The starting design is an antibody Fv against YcnE, a putative monooxygenase from Bacillus.

Target sequence: MIVLQAYIKVKPEKREEFLSEAQSLVQHSRAEEGNAQYDLFEKVGEENTFVMLEKWKDEAAMKFHNETAHFQGFVAKGKELLSAPLDVVRTELSE

Starting design: VH: QVQLQESGPGLVKPSQTLSLTCSFSGFSFTNAIIRLGWIRQPSGKGLEWLAYIDPSGIKYYNPSLKSRLTISKDTSKNQVSLKITSVTAADTAVYFCARTELFYIDYWGQGTLVTVSS VL: DIQMTQSTSSLSASVGDRVTITCRASQRIHTSLAWYQQKPGKAVKLLIYYAKYLDSGVPSRFSGSGSGTDYTLTISSLQQEDFATYFCQQDRNDPVTFGQGTKLEIK

Predicted starting complex, target first:
Amino acid sequence: MIVLQAYIKVKPEKREEFLSEAQSLVQHSRAEEGNAQYDLFEKVGEENTFVMLEKWKDEAAMKFHNETAHFQGFVAKGKELLSAPLDVVRTELSE
Amino acid sequence: QVQLQESGPGLVKPSQTLSLTCSFSGFSFTNAIIRLGWIRQPSGKGLEWLAYIDPSGIKYYNPSLKSRLTISKDTSKNQVSLKITSVTAADTAVYFCARTELFYIDYWGQGTLVTVSS
Amino acid sequence: DIQMTQSTSSLSASVGDRVTITCRASQRIHTSLAWYQQKPGKAVKLLIYYAKYLDSGVPSRFSGSGSGTDYTLTISSLQQEDFATYFCQQDRNDPVTFGQGTKLEIK
């Protein structure tokens, strides 16, 4: 099991566009066979700071996710929407 | 600003070990979508991927060269290093430090020439 | 291993020309393809990632397209600074592999 915490900082003027794009990303990512969790949270008291909490079955599931149009399109769109690069913390859970 | 600076020996004799160091700055090597590694370009030939290392220390090697390659990192010095054992003239190349974001190389170093000659 | 083939090793063109450089993968790579520009004495530069998206600061005269095994880089109106060698790269499967390069020269 692989856990990702993707920290996301959004340009204030792009908030509504980001939330729309993120909702689509969450919906499609949850439909992937290898996904166990895909949830977006906003930091209380710090508007436009988010974390995506993701759980993936294994490395193959993450590779599949990274090849999807919904992931690739979101990464490209993020160059316009985010005020800082994604910052991802990875944790591997032993079996 | 992201910067990658290669350091190498210039000249290495056949059968010796080639050692390369990449000093990096302008980012933290803690972000799981980032890998650092090495690409080489032999004279008159194309680009050849050698190895990547991620922030957790997971290593990825070109299978055709794996038995001769060792990649390592020193996070306290902001460095990634590569060793190639038992070099021959075929190892003469320009060696590039490279950073990936996910699955593409977003930054390259200037490259350092290493010549294997007796 | 996935082989990347750029069938043209050298291409002559003039400023203002439309130029297309092709790259073929030996198997499907699901748009996991990047294009790079290499000039003597300069760092290699990313142009296109995921087959079609421009890297930040890349002029809009550059575009990428393709799917499956066949990919193209297009320069719509060639400029003096565009004379360079262009490489495609796949990162779908290990080992990471590159095309042989296409050198774009002044005619």
């Amino acid at each position: 099991m692989i856990v990702l915490q993707a920290y996301i900082k959004v340009k204030p003027e792009k908030r509504e566009e980001f939330l729309s794009e993120a909702q689509s990303l969450v919906q499609h990512s949850r439909a992937e066979e290898g996904n166990a969790q895909y949830d977006l949270f906003e930091k209380v008291g710090e508007e436009n700071t988010f974390v995506m909490l993701e759980k993936w079955k294994d490395e193959a599931a993450m590779k599949f996710h990274n090849e999807t149009a919904h992931f690739q399109g979101f990464v490209a769109k993020g160059k316009e929407l985010l005020s800082a690069p994604l910052d991802v913390v990875r944790t591997e859970l032993s079996e | 600003q992201v910067q990658l600076q290669e350091s190498g020996p210039g000249l290495v004799k056949p059968s010796q070990t080639l050692s390369l160091t990449c000093s990096f700055s302008g980012f933290s090597f803690t972000n799981a979508i980032i890998r650092l590694g090495w690409i080489r370009q032999p004279s008159g030939k194309g680009l050849e991927w050698l190895a990547y290392i991620d922030p957790s220390g997971i290593k990825y090697y070109n299978p055709s060269l794996k038995s001769r390659l060792t990649i390592s990192k020193d996070t306290s010095k902001n460095q990634v290093s590569l060793k190639i054992t038992s070099v021959t003239a075929a190892d003469t190349a320009v060696y590039f430090c490279a950073r990936t974001e996910l699955f593409y190389i977003d930054y390259w170093g200037q490259g350092t020439l290493v010549t294997v000659s007796s | 291993d996935i082989q990347m083939t750029q069938s043209t090793s050298s291409l002559s063109a003039s400023v203002g020309d439309r130029v297309t450089i092709t790259c073929r993968a030996s198997q499907r790579i699901h748009t996991s393809l990047a294009w790079y520009q290499q000039k003597p004495g300069k760092a290699v530069k990313l142009l296109i990632y995921y087959a079609k998206y421009l890297d930040s600061g890349v002029p809009s005269r550059f575009s990428g397209s393709g799917s499956g095994t066949d990919y193209t880089l297009t320069i719509s109106s060639l400029q003096q600074e565009d004379f360079a060698t262009y490489f495609c790269q796949q990162d779908r499967n290990d080992p990471v592999t590159f095309g042989q390069g296409t050198k774009l020269e002044i005619k």

Every structure and binding effect described here is a computational prediction, not a measurement. HC and LC mark the binder's heavy and light chains, each numbered sequentially; residues without a chain label belong to YcnE.

The Fv spans a strand and a helical surface. HC Asn31, HC Ala32 and HC Ile33 lie along the strand around Val88. On the helical side, HC Leu102 covers Phe71 and Val75, three LC tyrosines line the stretch from Gln72 to Lys79, and LC Arg92 forms a salt bridge with Glu67.

## Mutant 1: HC 31 and LC 31

HC asparagine 31 to aspartate comes with LC threonine 31 to asparagine. The original asparagine hydrogen-bonds to the backbone of Leu86 and Val88 and rests against Asp87, while the threonine bonds to Gln72. Here's my read on the pair: probably a large loss in predicted affinity. No reliable pose emerges, so contacts can't explain it. A negative charge beside Asp87 is a suspect, but neither mutation is isolated.

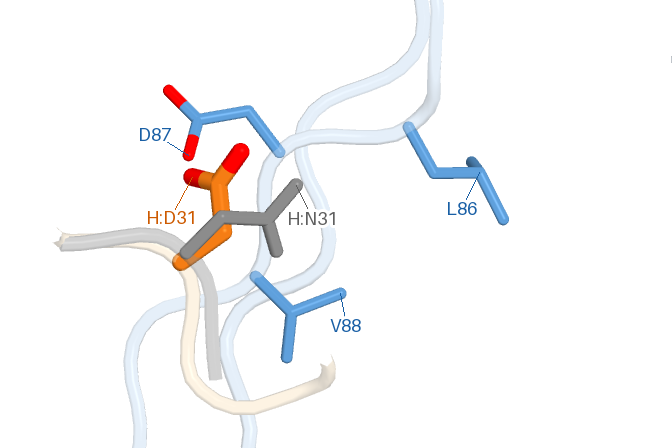
HC asparagine 31 to aspartate, overlaid on the starting pose, with the old side chain gray, the new one orange, and target Leu86, Asp87 and Val88 blue. Throughout, dashed lines are the polar contacts of just the one model drawn; only those that persist from model to model count as bonds in the text.

## Mutant 2: HC 103

HC phenylalanine 103 to glutamine replaces a ring lying against Asn66. This variant is predicted to bind far more strongly than the start and becomes the baseline. The glutamine only grazes Asn66, and HC Glu101 gains a salt bridge to Lys79. I infer that this polar spot suits a polar side chain and lets the loop settle better.

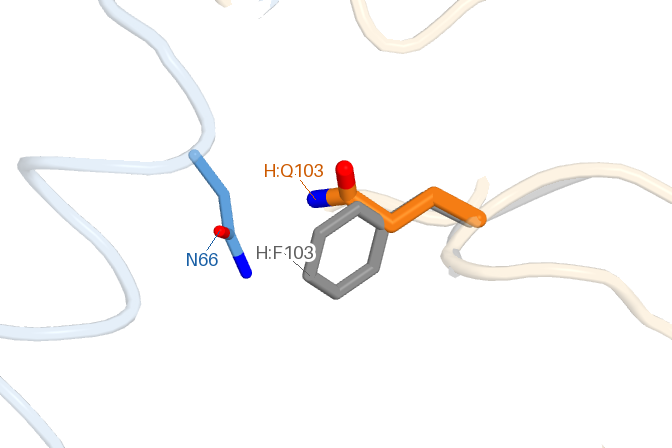
HC phenylalanine 103 to glutamine, beside target Asn66.

## Mutant 3: HC 102 and 103

HC leucine 102 to phenylalanine changes the residue on Phe71 and Val75, and HC glutamine 103 to aspartate changes the one grazing Asn66. Modelled engagement likely intensifies, and both mutations carry forward. The ring keeps the leucine's partners and adds Leu86, while the aspartate still hardly reaches Asn66. Fuller coverage of the hydrophobic patch is a plausible reason, though the credit belongs to the pair.

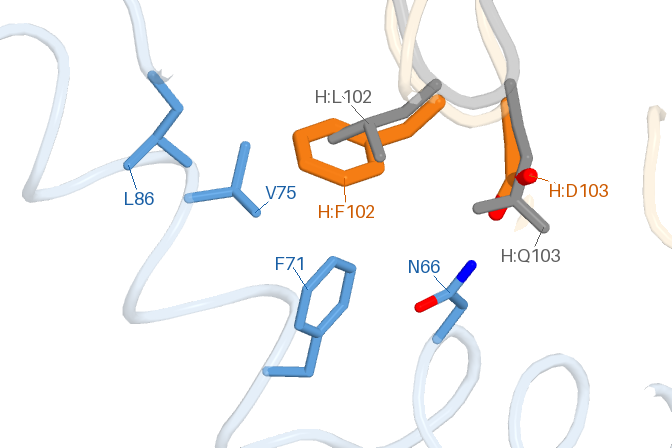
HC leucine 102 to phenylalanine and HC glutamine 103 to aspartate, with target Asn66, Phe71, Val75 and Leu86.

## Mutant 4: LC 30 and 31

LC histidine 30 to lysine alters a contact with Glu67, and LC threonine 31 to asparagine alters the hydrogen-bond partner of Gln72. My read on the prediction: probably no real difference, so the baseline stays. The lysine still leans on Glu67, and the asparagine just brushes Gln72. That hydrogen bond may be worth little, unless the mutations offset each other.

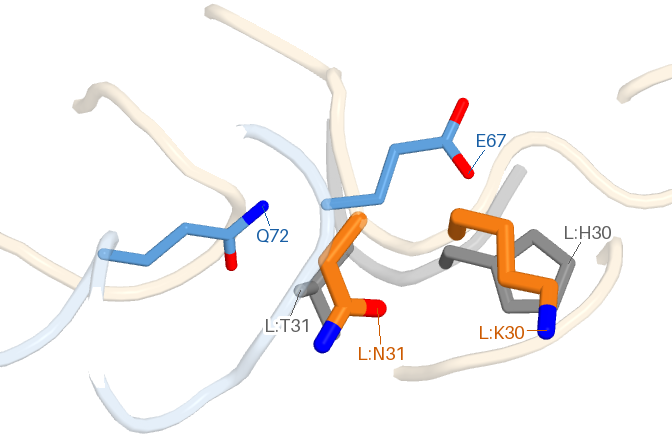
LC histidine 30 to lysine and LC threonine 31 to asparagine, with target Glu67 and Gln72.

## Mutant 5: LC 93

LC asparagine 93 to glutamate replaces a hydrogen-bond partner of Lys63. The variant is about level with the baseline in computed binding and isn't kept. The glutamate makes only glancing contact with Lys63, so a nearby opposite charge doesn't guarantee a salt bridge.

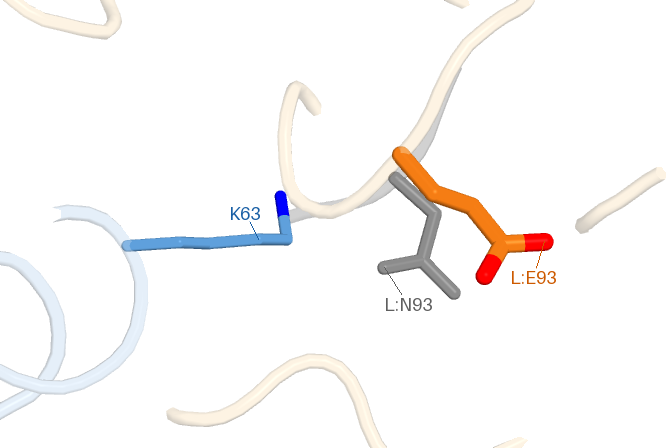
LC asparagine 93 to glutamate, beside target Lys63.

## Mutant 6: HC 31

HC asparagine 31 to lysine changes the residue bonded to the Leu86 and Val88 backbone. Predicted engagement likely fades sharply. The lysine still touches Asp87, but bonds to the Pro85 backbone instead. A short amide can both donate and accept hydrogen bonds along a strand, which a long lysine presumably can't imitate.

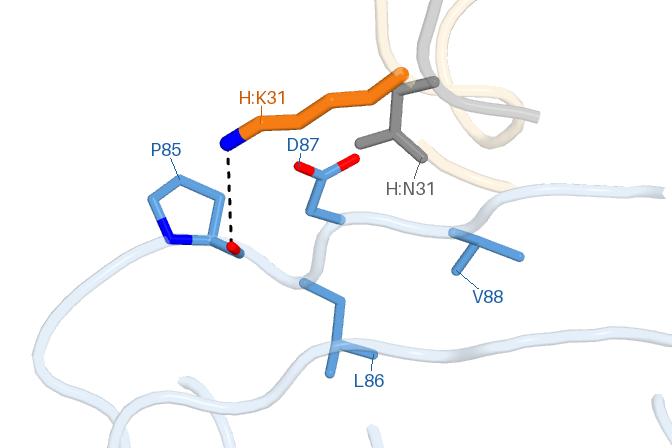
HC asparagine 31 to lysine, with target Pro85 through Val88.

## Mutant 7: LC 50

LC tyrosine 50 to leucine swaps the ring resting on Gln72 and Val75. I read this one as a large drop in predicted affinity. The leucine reaches only Gln72, and Lys79 trades its salt bridge with HC Glu101 for one with LC Asp55. It probably takes a broad ring to span both turns of helix.

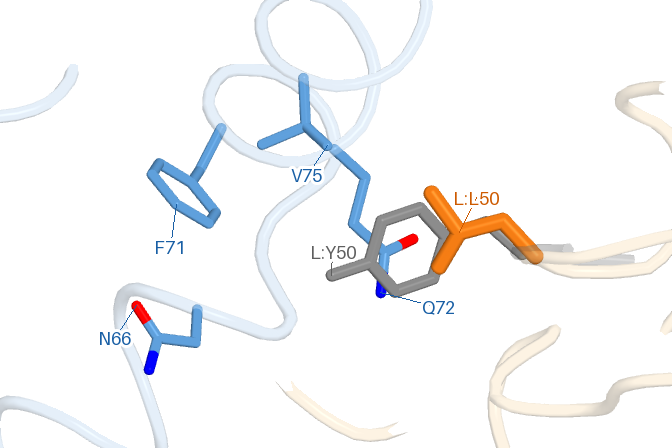
LC tyrosine 50 to leucine, with target Phe71, Gln72 and Val75.

## Mutant 8: HC 102

HC phenylalanine 102 to methionine changes the side chain covering Phe71, Val75 and Leu86. This variant is modelled as a weaker binder than the baseline. Methionine holds the first two but loses Leu86, and a new contact between LC Arg92 and Lys63 doesn't compensate. The patch seems to need shape as well as hydrophobicity.

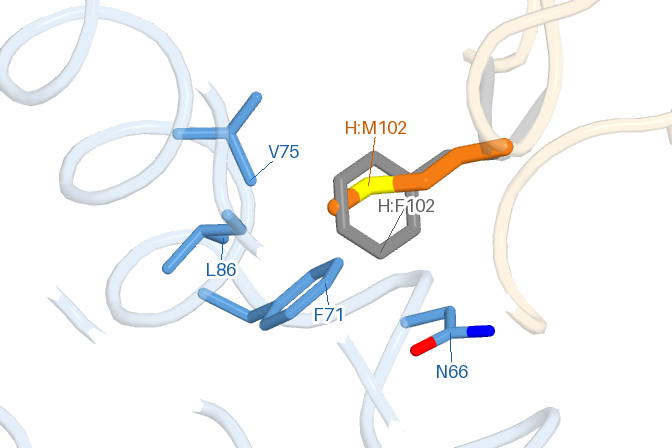
HC phenylalanine 102 to methionine, with target Phe71, Val75 and Leu86.

## Mutant 9: LC 31

LC threonine 31 to serine takes a methyl group off the residue bonded to Gln72. Computed engagement likely remains steady, and the threonine stays. Serine scarcely meets Gln72, again suggesting that this hydrogen bond contributes little.

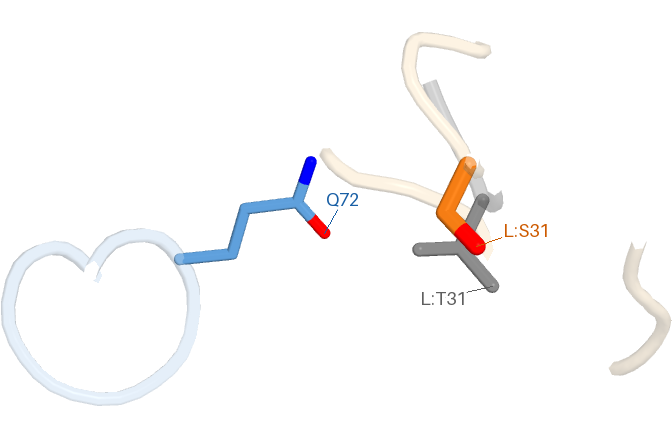
LC threonine 31 to serine, beside target Gln72.

## Mutant 10: HC 31 and 33

HC asparagine 31 to glutamate changes the partner of the Leu86 and Val88 backbone, while HC isoleucine 33 to leucine reshapes a contact with Val88. My read: probably a loss in predicted affinity.

Both new residues touch Val88, and the glutamate also meets Asp87, but the asparagine's hydrogen bonds are gone. So are the links from HC Glu101 to Lys79 and from the LC Arg92 backbone to Lys63, although HC Asp103 picks up Lys63 and Asn66, and HC Ala32 reaches Arg90. Losing the amide is my best guess, though the leucine could contribute.

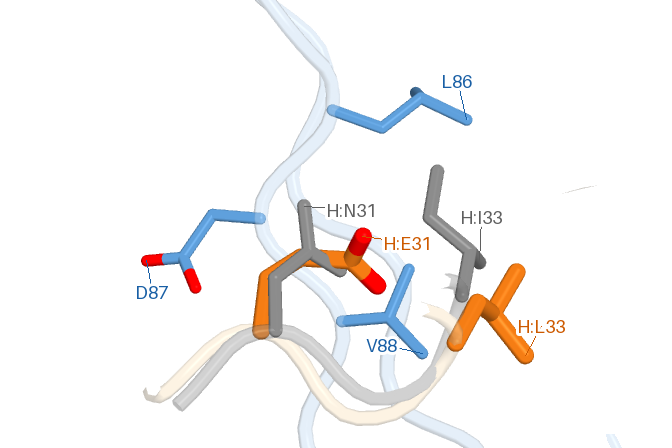
HC asparagine 31 to glutamate and HC isoleucine 33 to leucine, with target Leu86, Asp87 and Val88.

## Mutant 11: HC 102 and LC 93

HC phenylalanine 102 to leucine is paired with LC asparagine 93 to arginine. The ring covers Phe71, Val75 and Leu86, and the asparagine bonds to Lys63. This variant is expected to bind more weakly than the baseline. Leucine misses Leu86, and arginine finds no stable partner. The missing Leu86 contact echoes the methionine result, but a positive charge near Lys63 may also cost something.

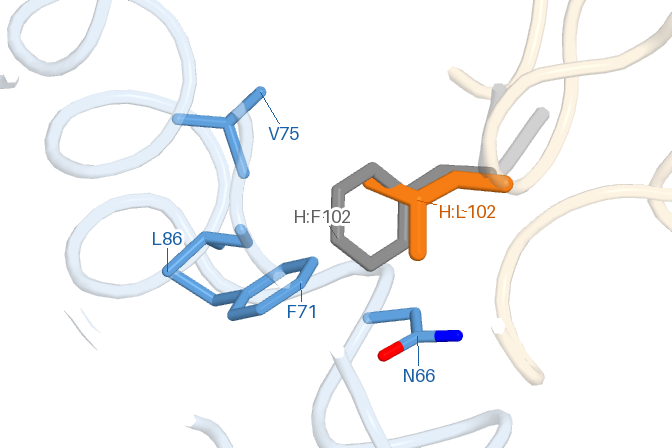
HC phenylalanine 102 to leucine, with target Phe71, Val75 and Leu86.

## Mutant 12: LC 32

LC serine 32 to isoleucine enlarges a residue that only skims Glu67 and Gln72. Predicted engagement likely intensifies, making this the baseline. Isoleucine settles against Glu67. Elsewhere, HC Asp103 gains a hydrogen bond to Asn66, LC Tyr50 reaches Phe71, and LC Tyr53 reaches Gln72. The extra bulk probably fills a gap and helps seat the neighboring loops.

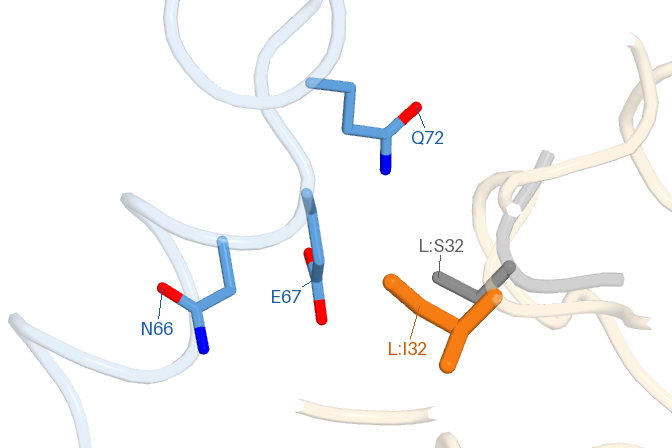
LC serine 32 to isoleucine, with target Asn66, Glu67 and Gln72.

## Mutant 13: LC 53

LC tyrosine 53 to leucine replaces a ring lying on Gln72 and Ala76. Here I read a probable loss in computed affinity. Leucine keeps both contacts, so the cause may be indirect. LC Tyr49 leaves Ala76, LC Tyr50 leaves Val75, and HC Tyr104 loses a hydrogen bond to Lys79. New links to Lys63 from HC Asp103 and LC Asp91 apparently don't make up for that.

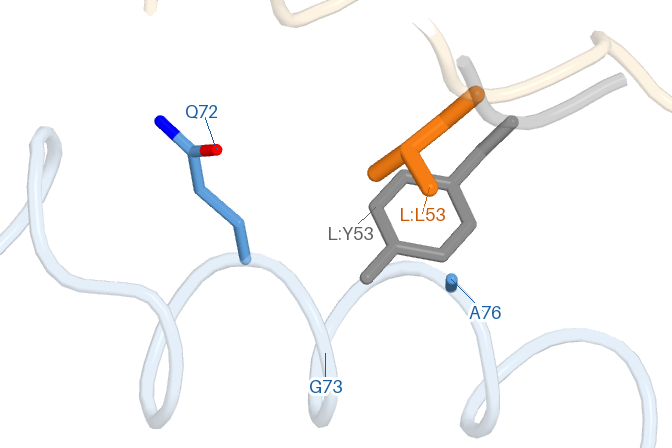
LC tyrosine 53 to leucine, with target Gln72, Gly73 and Ala76.

## Mutant 14: LC 32

LC isoleucine 32 to leucine moves the branch point of the side chain against Glu67. The variant is essentially no different in predicted binding, so isoleucine stays. Leucine touches both Glu67 and Lys63, and that lysine exchanges LC Arg92 for HC Asp103 and the LC Asp91 backbone. Either aliphatic shape seems to fill the space.

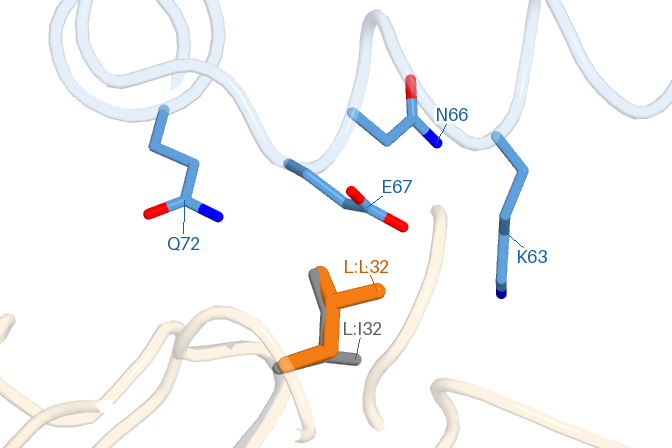
LC isoleucine 32 to leucine, with target Lys63 and Glu67.

## Mutant 15: LC 49 and 50

LC tyrosine 49 to isoleucine changes a framework contact with Ala76, and LC tyrosine 50 to aspartate changes the ring over Phe71, Gln72 and Val75. Modelled engagement likely fades a great deal.

Isoleucine keeps Ala76, but aspartate retains only Gln72, and the pose shifts. HC Asp103 and HC Tyr104 redirect their hydrogen bonds to Gln72, LC His30 leaves Glu67, and HC Ile33 meets Leu86. A small charged group probably suits the hydrophobic patch poorly, though I can't separate the two mutations.

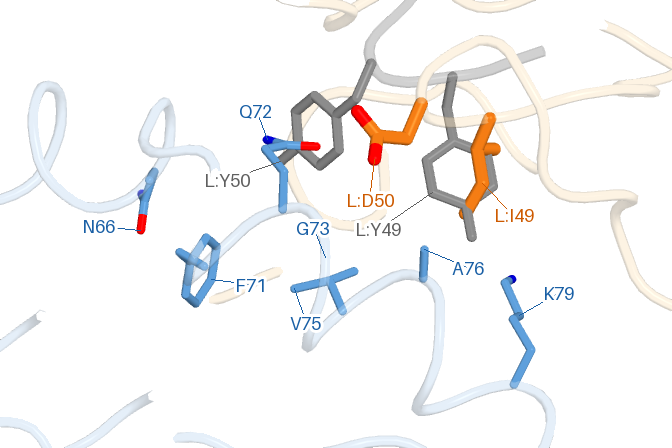
LC tyrosine 49 to isoleucine and LC tyrosine 50 to aspartate, with target Phe71, Gln72, Val75 and Ala76.

## Mutant 16: HC 32

HC alanine 32 to lysine lengthens a residue that touches Val88 and pairs with it backbone to backbone. My read: probably a loss in predicted affinity. Lysine keeps both interactions and reaches Arg90, while HC Asp103 loses its bond to Asn66 and LC Tyr50 loses Phe71. Bulk and positive charge beside Arg90 may nudge the Fv out of position.

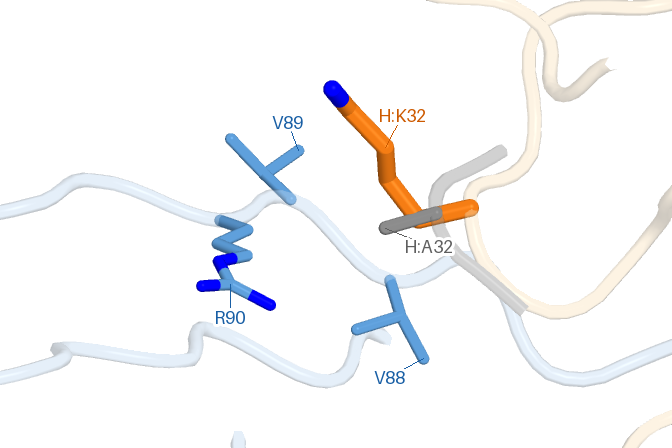
HC alanine 32 to lysine, with target Val88, Val89 and Arg90.

## What the predictions favor

The best design is mutant 12, predicted to bind far better than the start. It carries HC leucine 102 to phenylalanine, HC phenylalanine 103 to aspartate and LC serine 32 to isoleucine.

Final design: VH: QVQLQESGPGLVKPSQTLSLTCSFSGFSFTNAIIRLGWIRQPSGKGLEWLAYIDPSGIKYYNPSLKSRLTISKDTSKNQVSLKITSVTAADTAVYFCARTEFDYIDYWGQGTLVTVSS VL: DIQMTQSTSSLSASVGDRVTITCRASQRIHTILAWYQQKPGKAVKLLIYYAKYLDSGVPSRFSGSGSGTDYTLTISSLQQEDFATYFCQQDRNDPVTFGQGTKLEIK

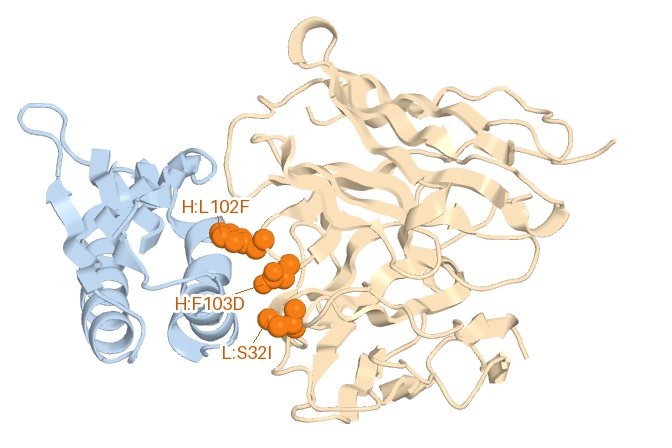
The final complex, with YcnE pale blue, the binder pale orange, and side chains that differ from the start as orange spheres.

The predictions favor aromatic coverage of the helical surface: phenylalanine at HC 102 across Phe71, Val75 and Leu86, with tyrosines at LC 50 and LC 53 alongside. At the strand, they favor asparagine at HC 31 for backbone hydrogen bonds and a small residue at HC 32. Near Asn66 and Glu67, they prefer a polar side chain at HC 103 and isoleucine or leucine at LC 32. LC 30, LC 31 and LC 93 tolerate some substitution without benefit.

They argue against charged residues at HC 31, lysine at HC 32, phenylalanine at HC 103, and trading the rings at HC 102, LC 50 or LC 53 for smaller side chains.